Researcher: Which surface does the binder cover on this DUF4907 domain-containing protein from Chitinophaga? It is a 72-residue minibinder.

Target: MTKRKLIWTVPLTLLLLPAAYRYHRHASPDADMVQLTVVPFETGGGWGYQVMVDHRSFICQDVIPGIAGNRPFRTKTDAQRVGQAVVEKLMAHQRPTITLTELMKMQVAGVQ

Starting binder: QPPPNPDGLISRKTLLAIMKAFLRLVKELVKKGKLKLPFAALEAAEEEEVDEEELMEVFQSALRAMQQAEAQ

Here is the predicted structure of the unmutated complex.
């Protein structure tokens, strides 16, 4: 009797191991976590970035912050790096703003 | 102080707290005449019963207004 159960359950056990591994989802007081993601995009002949909270837009930055002229970032890499710095501030429980001094220190093109 | 998250994870509660703290700053700037935003929308966003989507919309508007003012 027991041998028949063992043979039949082996494939289900392999599937259940991943499900049991998802057991990390049992609640803790702060288990409701969200994912911050930086998504660069083309705009105005240059680049901007979006910071997503899971799949929702949280921040949309289509111009270089802190400078006149409403100009986008010149490169995708600059938009990505500034967006990542914003995410790092959020993870440090800080407001998600970037100063001109910070942009210059990061060597973002077009902030001179 | 929380440890760094390699994948950009943050608690929903912390994110909401950051947004509300920023809007309190923005509300003070509006009181001083340094920003032009609907004060009633800023006060509504600070209510404990505020819808999260509505809070995010007010936050995005305030962030854009702040950045535009700094670009002047």

Modeller: Its short strand pairs with the target's strand around Val34, while its helices cover a greasy patch around Phe58 and reach toward His93 and Arg95. Every structure and binding effect here is computed, not measured.

Researcher: The starting binder is our running best. True or false: Ile10Thr+Phe59Met weakens binding.

Modeller: True, predicted binding weakens. In the binder's strand, Thr10 keeps its backbone hydrogen bond to target Val34 but trades Leu90 for Met91. In the third helix, Met59 loses target Ile59. Both mutations may thin the hydrophobic packing.

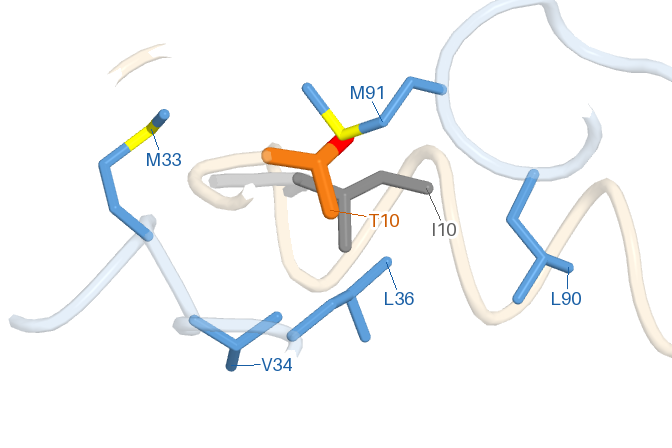
Ile10Thr near target Val34, Leu36, Leu90 and Met91, with the old side chain gray, the new orange and the target blue. In every panel, a dashed line is a polar contact in that particular model; the text goes by what most predictions agree on, which may be fewer bonds.

Researcher: Is Ile10Phe+Arg12Gln likely to gain or lose affinity?

Modeller: Likely to lose a great deal. Phe10 adds target Met91, while Gln12 stops packing against Asp32 and removes a positive charge near Arg56. Elsewhere, contacts with target His93 and Arg56 disappear. The ring may fit poorly, but the mutations cannot be separated.

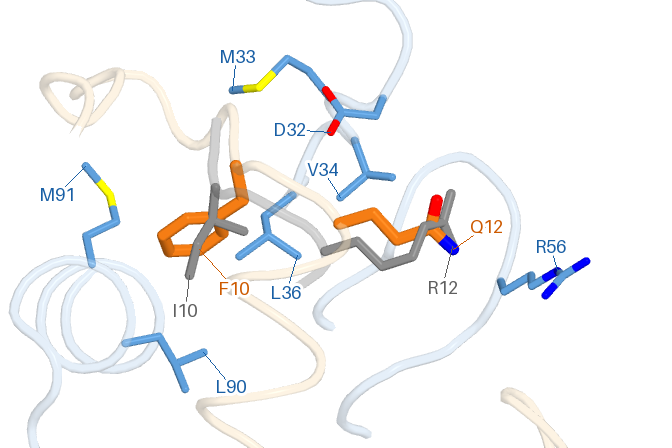
Ile10Phe+Arg12Gln with target Asp32, Val34, Leu36, Arg56, Leu90 and Met91.

Researcher: Does Pro2Val+Ile10Glu raise, lower or preserve binding?

Modeller: It lowers predicted binding sharply. Position 2 has no lasting contact either way. Glu10 hydrogen-bonds to target His93, but it and binder Ile18 both lose Leu90. A charge beside target Leu36 probably pays heavily for shedding water.

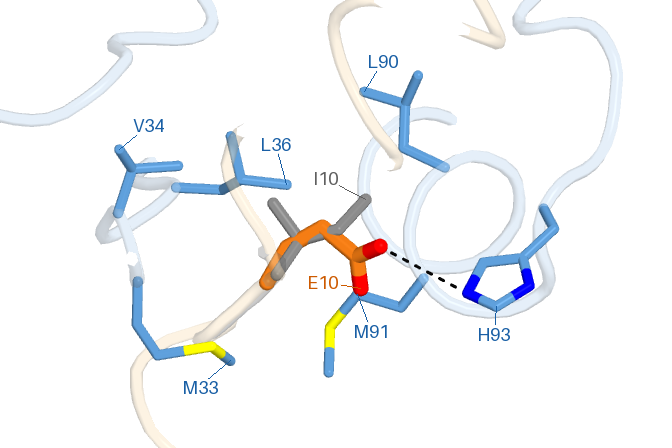
Ile10Glu with target Val34, Leu36, Leu90 and His93.

Researcher: True or false: Ser11Trp+Lys13Tyr weakens binding.

Modeller: False; predicted binding barely shifts. Trp11 lies against target Asp32 and Met33, which serine only grazed, and position 13 stays off the interface. Lost contacts with target Leu90 and Arg56 may offset the added packing.

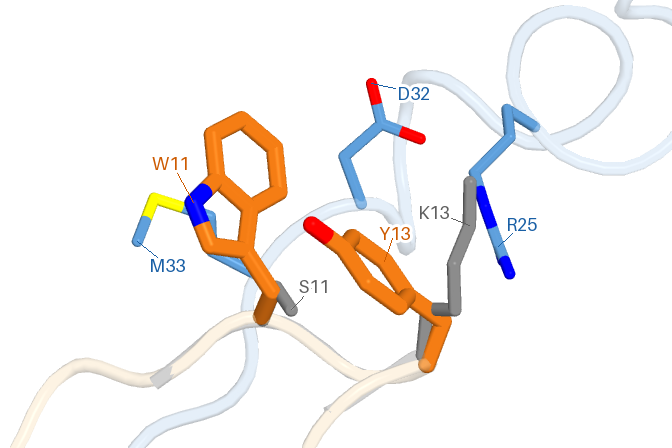
Ser11Trp+Lys13Tyr with target Arg25, Asp32 and Met33, the old binder overlaid on the new pose.

Researcher: Would Leu25Ile+Glu70Ala gain or lose affinity?

Modeller: Likely neither. In the binder's first helix, Ile25 rests against target Arg95 as leucine did, with much the same chemistry. Position 70 only brushes target Gly66 either way.

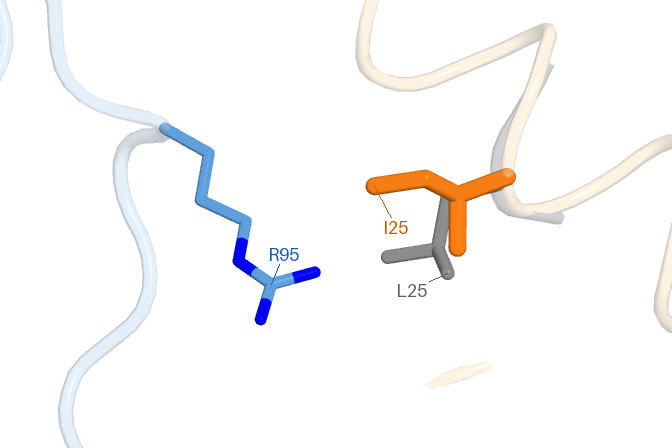
Leu25Ile beside target Arg95.

Researcher: Does Asn5Gly+Ile10Met raise, lower or preserve binding?

Modeller: It preserves it, in the prediction. Loop position 5 makes no lasting contact. Met10 keeps target Leu36 and exchanges Leu90 for Met91, so a flexible hydrophobic chain seems an adequate substitute.

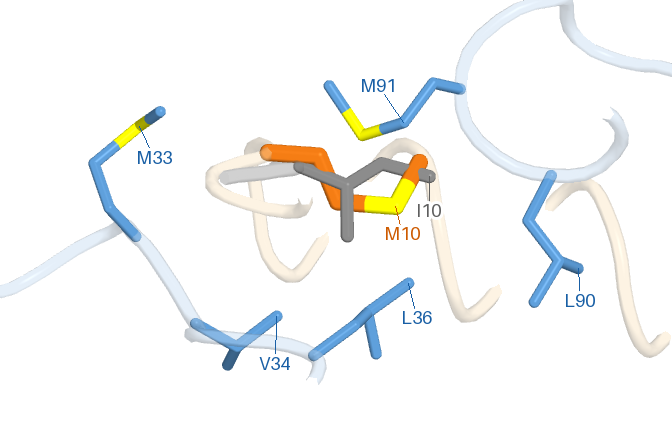
Ile10Met with target Val34, Leu36, Leu90 and Met91.

Researcher: True or false: Leu25Val+Leu63Ile weakens binding.

Modeller: True, the modelled binding is weaker. Val25 still meets target Arg95, but Ile63, in the third helix, leaves target Ile59 and only grazes Pro96. Binder Ile10 also loses Leu90, and Gln60 its hydrogen bond to the target's Phe58 backbone. Both new residues branch near the backbone, which may suit these helices poorly.

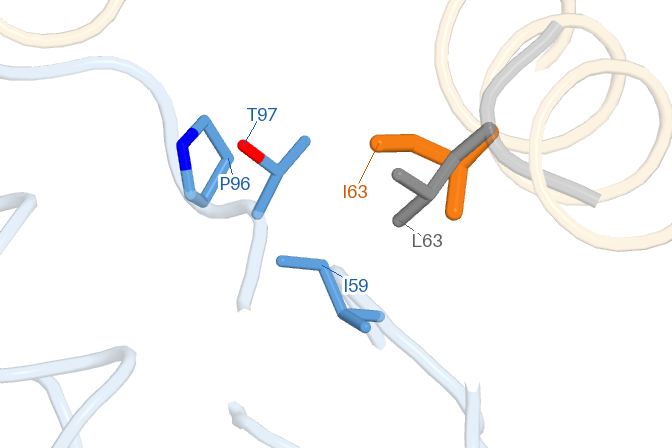
Leu63Ile with target Ile59, Pro96 and Thr97.

Researcher: Is Thr14Ile+Glu52Gly likely to gain or lose affinity?

Modeller: Likely neither; affinity probably holds. Ile14 sits against target His93 as threonine did. Gly52 gives up the salt bridge to target Arg56, suggesting that it is dispensable or compensated, perhaps by binder Gln67 reaching Pro65.

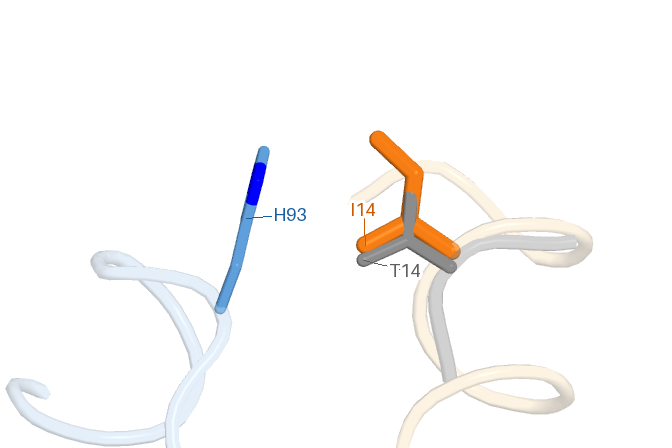
Thr14Ile beside target His93.

Researcher: Does Leu9Trp+Ile10Met raise, lower or preserve binding?

Modeller: It lowers predicted binding. Trp9 adds target Val34 to leucine's contacts with Met33 and Gln35, and Met10 adds Met91. These gains don't explain the drop. Met10 was tolerated earlier, so the bulky tryptophan is a suspect, though untested alone.

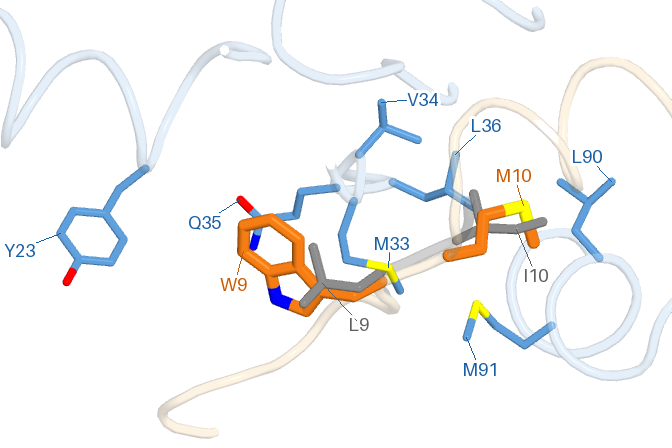
Leu9Trp+Ile10Met with target Met33, Val34, Gln35, Leu36, Leu90 and Met91.

Researcher: True or false: Asn5Gly+Leu9Ser weakens binding.

Modeller: False; computed binding hardly moves. Gly5 stays clear of the target, and Ser9 merely skims Met33 and Gln35, where leucine packed. That packing apparently contributes little.

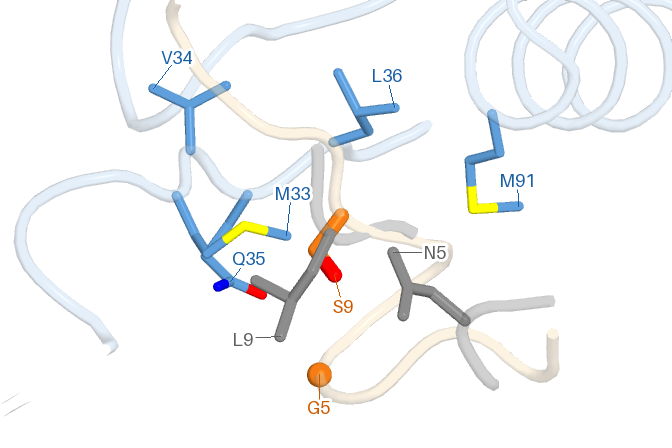
Asn5Gly+Leu9Ser with target Met33, Gln35 and Met91.

Researcher: Would Leu9Ile+Ile18Val gain or lose affinity?

Modeller: Likely neither. Ile9 keeps target Met33 but loses Gln35. In the first helix, the shorter Val18 keeps target His93 but loses Leu90. The binder's opening loop may compensate, as Asp7 gains a backbone hydrogen bond with target Leu36.

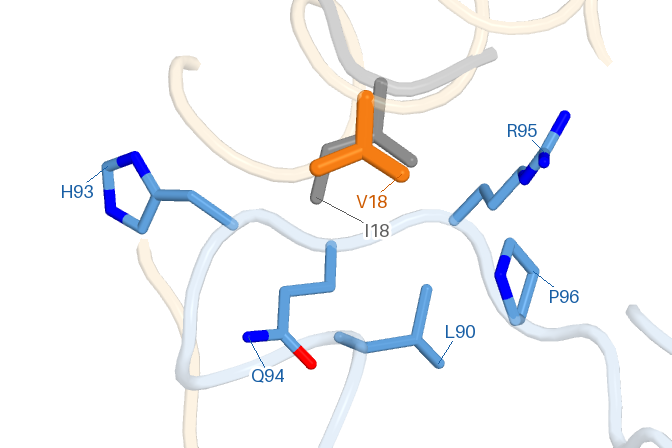
Ile18Val with target Leu90, His93 and Arg95.

Researcher: Does Pro2Ser+Ile18Leu raise, lower or preserve binding?

Modeller: It is predicted to preserve it. Ser2 stays off the interface, and Leu18, the same size as isoleucine, retains target Leu90 and His93. Binder Leu63 gains Pro96 while Ile10 loses Leu90.

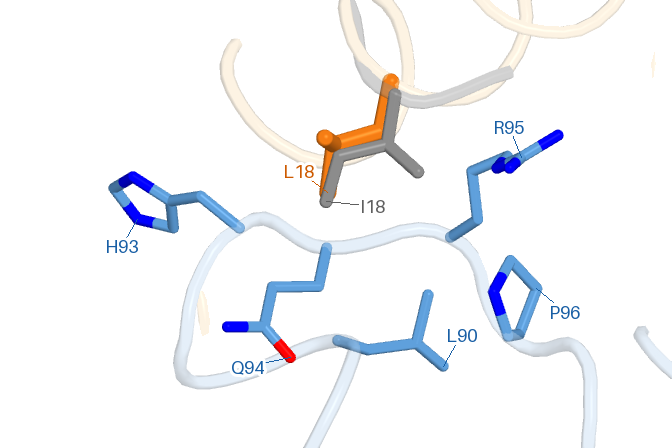
Ile18Leu with target Leu90, His93 and Arg95.

Researcher: True or false: Ile18Val+Gln67Asp weakens binding.

Modeller: True, it is predicted to bind more weakly. Val18 again loses target Leu90, a loss tolerated before. In the third helix, Asp67 keeps glutamine's hydrogen bond to target Gln61 and adds Pro65 and the Gly66 backbone. The contacts offer no clear explanation, though the new charge may be costly to bury.

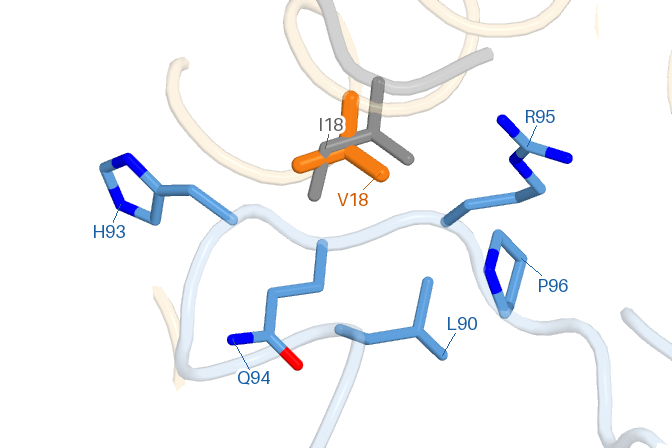
Ile18Val with target Leu90, His93 and Pro96.

Researcher: Is Ile10Met+Ser11Ala likely to gain or lose affinity?

Modeller: Affinity probably holds. Met10 keeps target Leu36 and Leu90 and adds Met91. Ala11 brushes Asp32 and Met33 as serine did, so that hydroxyl seems unnecessary. The starting binder remains the running best, with nothing carried forward.

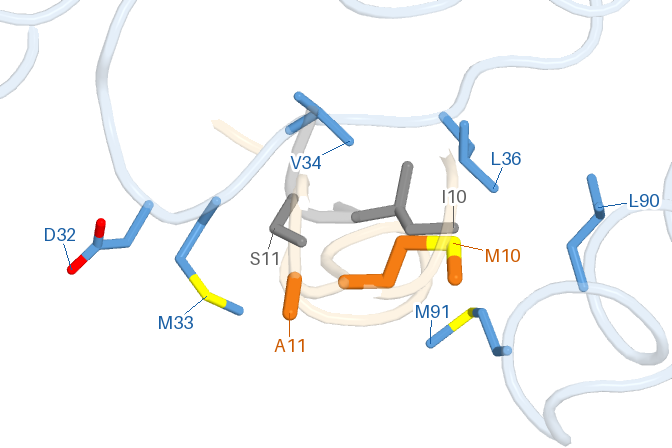
Ile10Met+Ser11Ala with target Asp32, Met33, Leu36, Leu90 and Met91.

Researcher: Does Ser11Thr+Ile18Ala raise, lower or preserve binding?

Modeller: It raises predicted binding, and both mutations enter the running best. Thr11, a good strand former, packs against target Met33, which serine barely reached. Ala18 keeps His93 and releases Leu90. Binder Thr14 gains a hydrogen bond involving the backbone with His93, Leu15 shifts from Phe58 to Leu36, and Ile10 from Leu90 to Met91. Alanine may let the helix settle differently, but neither mutation can take sole credit.

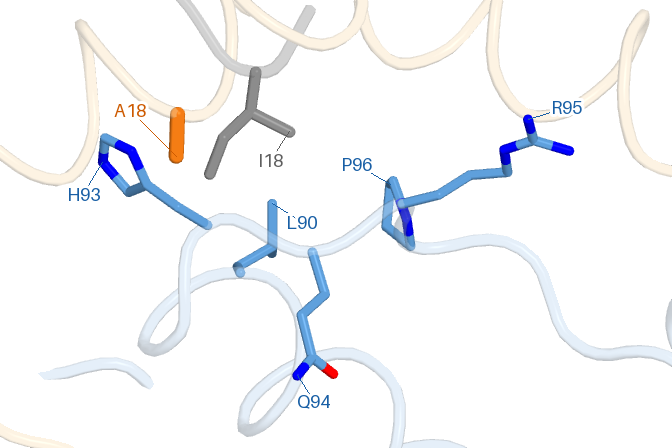
Ile18Ala with target Leu90, His93 and Arg95.

Researcher: True or false: adding Thr14Asn+Leu25Glu weakens binding.

Modeller: False, predicted binding strengthens, and both are kept. Asn14 retains the hydrogen bond with target His93. Glu25 forms a salt bridge with target Arg95, where leucine only packed. This charge pairing plausibly outweighs the lost packing against target Asp32 and Thr97, though its effect is not isolated.

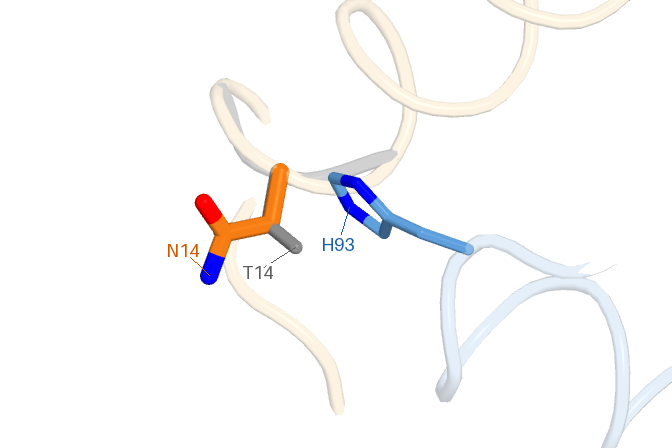
Thr14Asn beside target His93.

Researcher: Which design is best overall, and what does this target want?

Modeller: The best carries Ser11Thr+Thr14Asn+Ile18Ala+Leu25Glu. It is predicted to bind far better than the start, with a confidently modelled interface.

Final binder: QPPPNPDGLITRKNLLAAMKAFLREVKELVKKGKLKLPFAALEAAEEEEVDEEELMEVFQSALRAMQQAEAQ

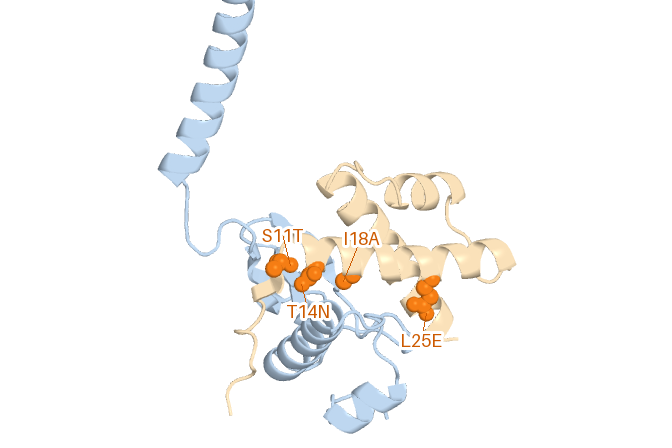
The final complex, with the target pale blue, the binder pale orange and the changed side chains as orange spheres.

Modeller: The predictions favor backbone pairing from binder Gly8, Ile10 and Arg12 to target Leu36, Val34 and Asp32. Position 10 suits isoleucine or methionine against Leu36. Binder Met19, Met56, Phe59 and Leu63 supply hydrophobic cover for target Phe58, Ile59 and Pro96, although Met19 and Met56 were never varied.

They also favor, as pairs, threonine at binder position 11 with a small alanine at 18, and asparagine at 14 with glutamate at 25, facing target Arg95. Best avoided are glutamate, phenylalanine or threonine at 10, glutamine at 12, tryptophan at 9, methionine at 59, valine at 25, isoleucine at 63 and aspartate at 67, though each was predicted to weaken binding only alongside another mutation.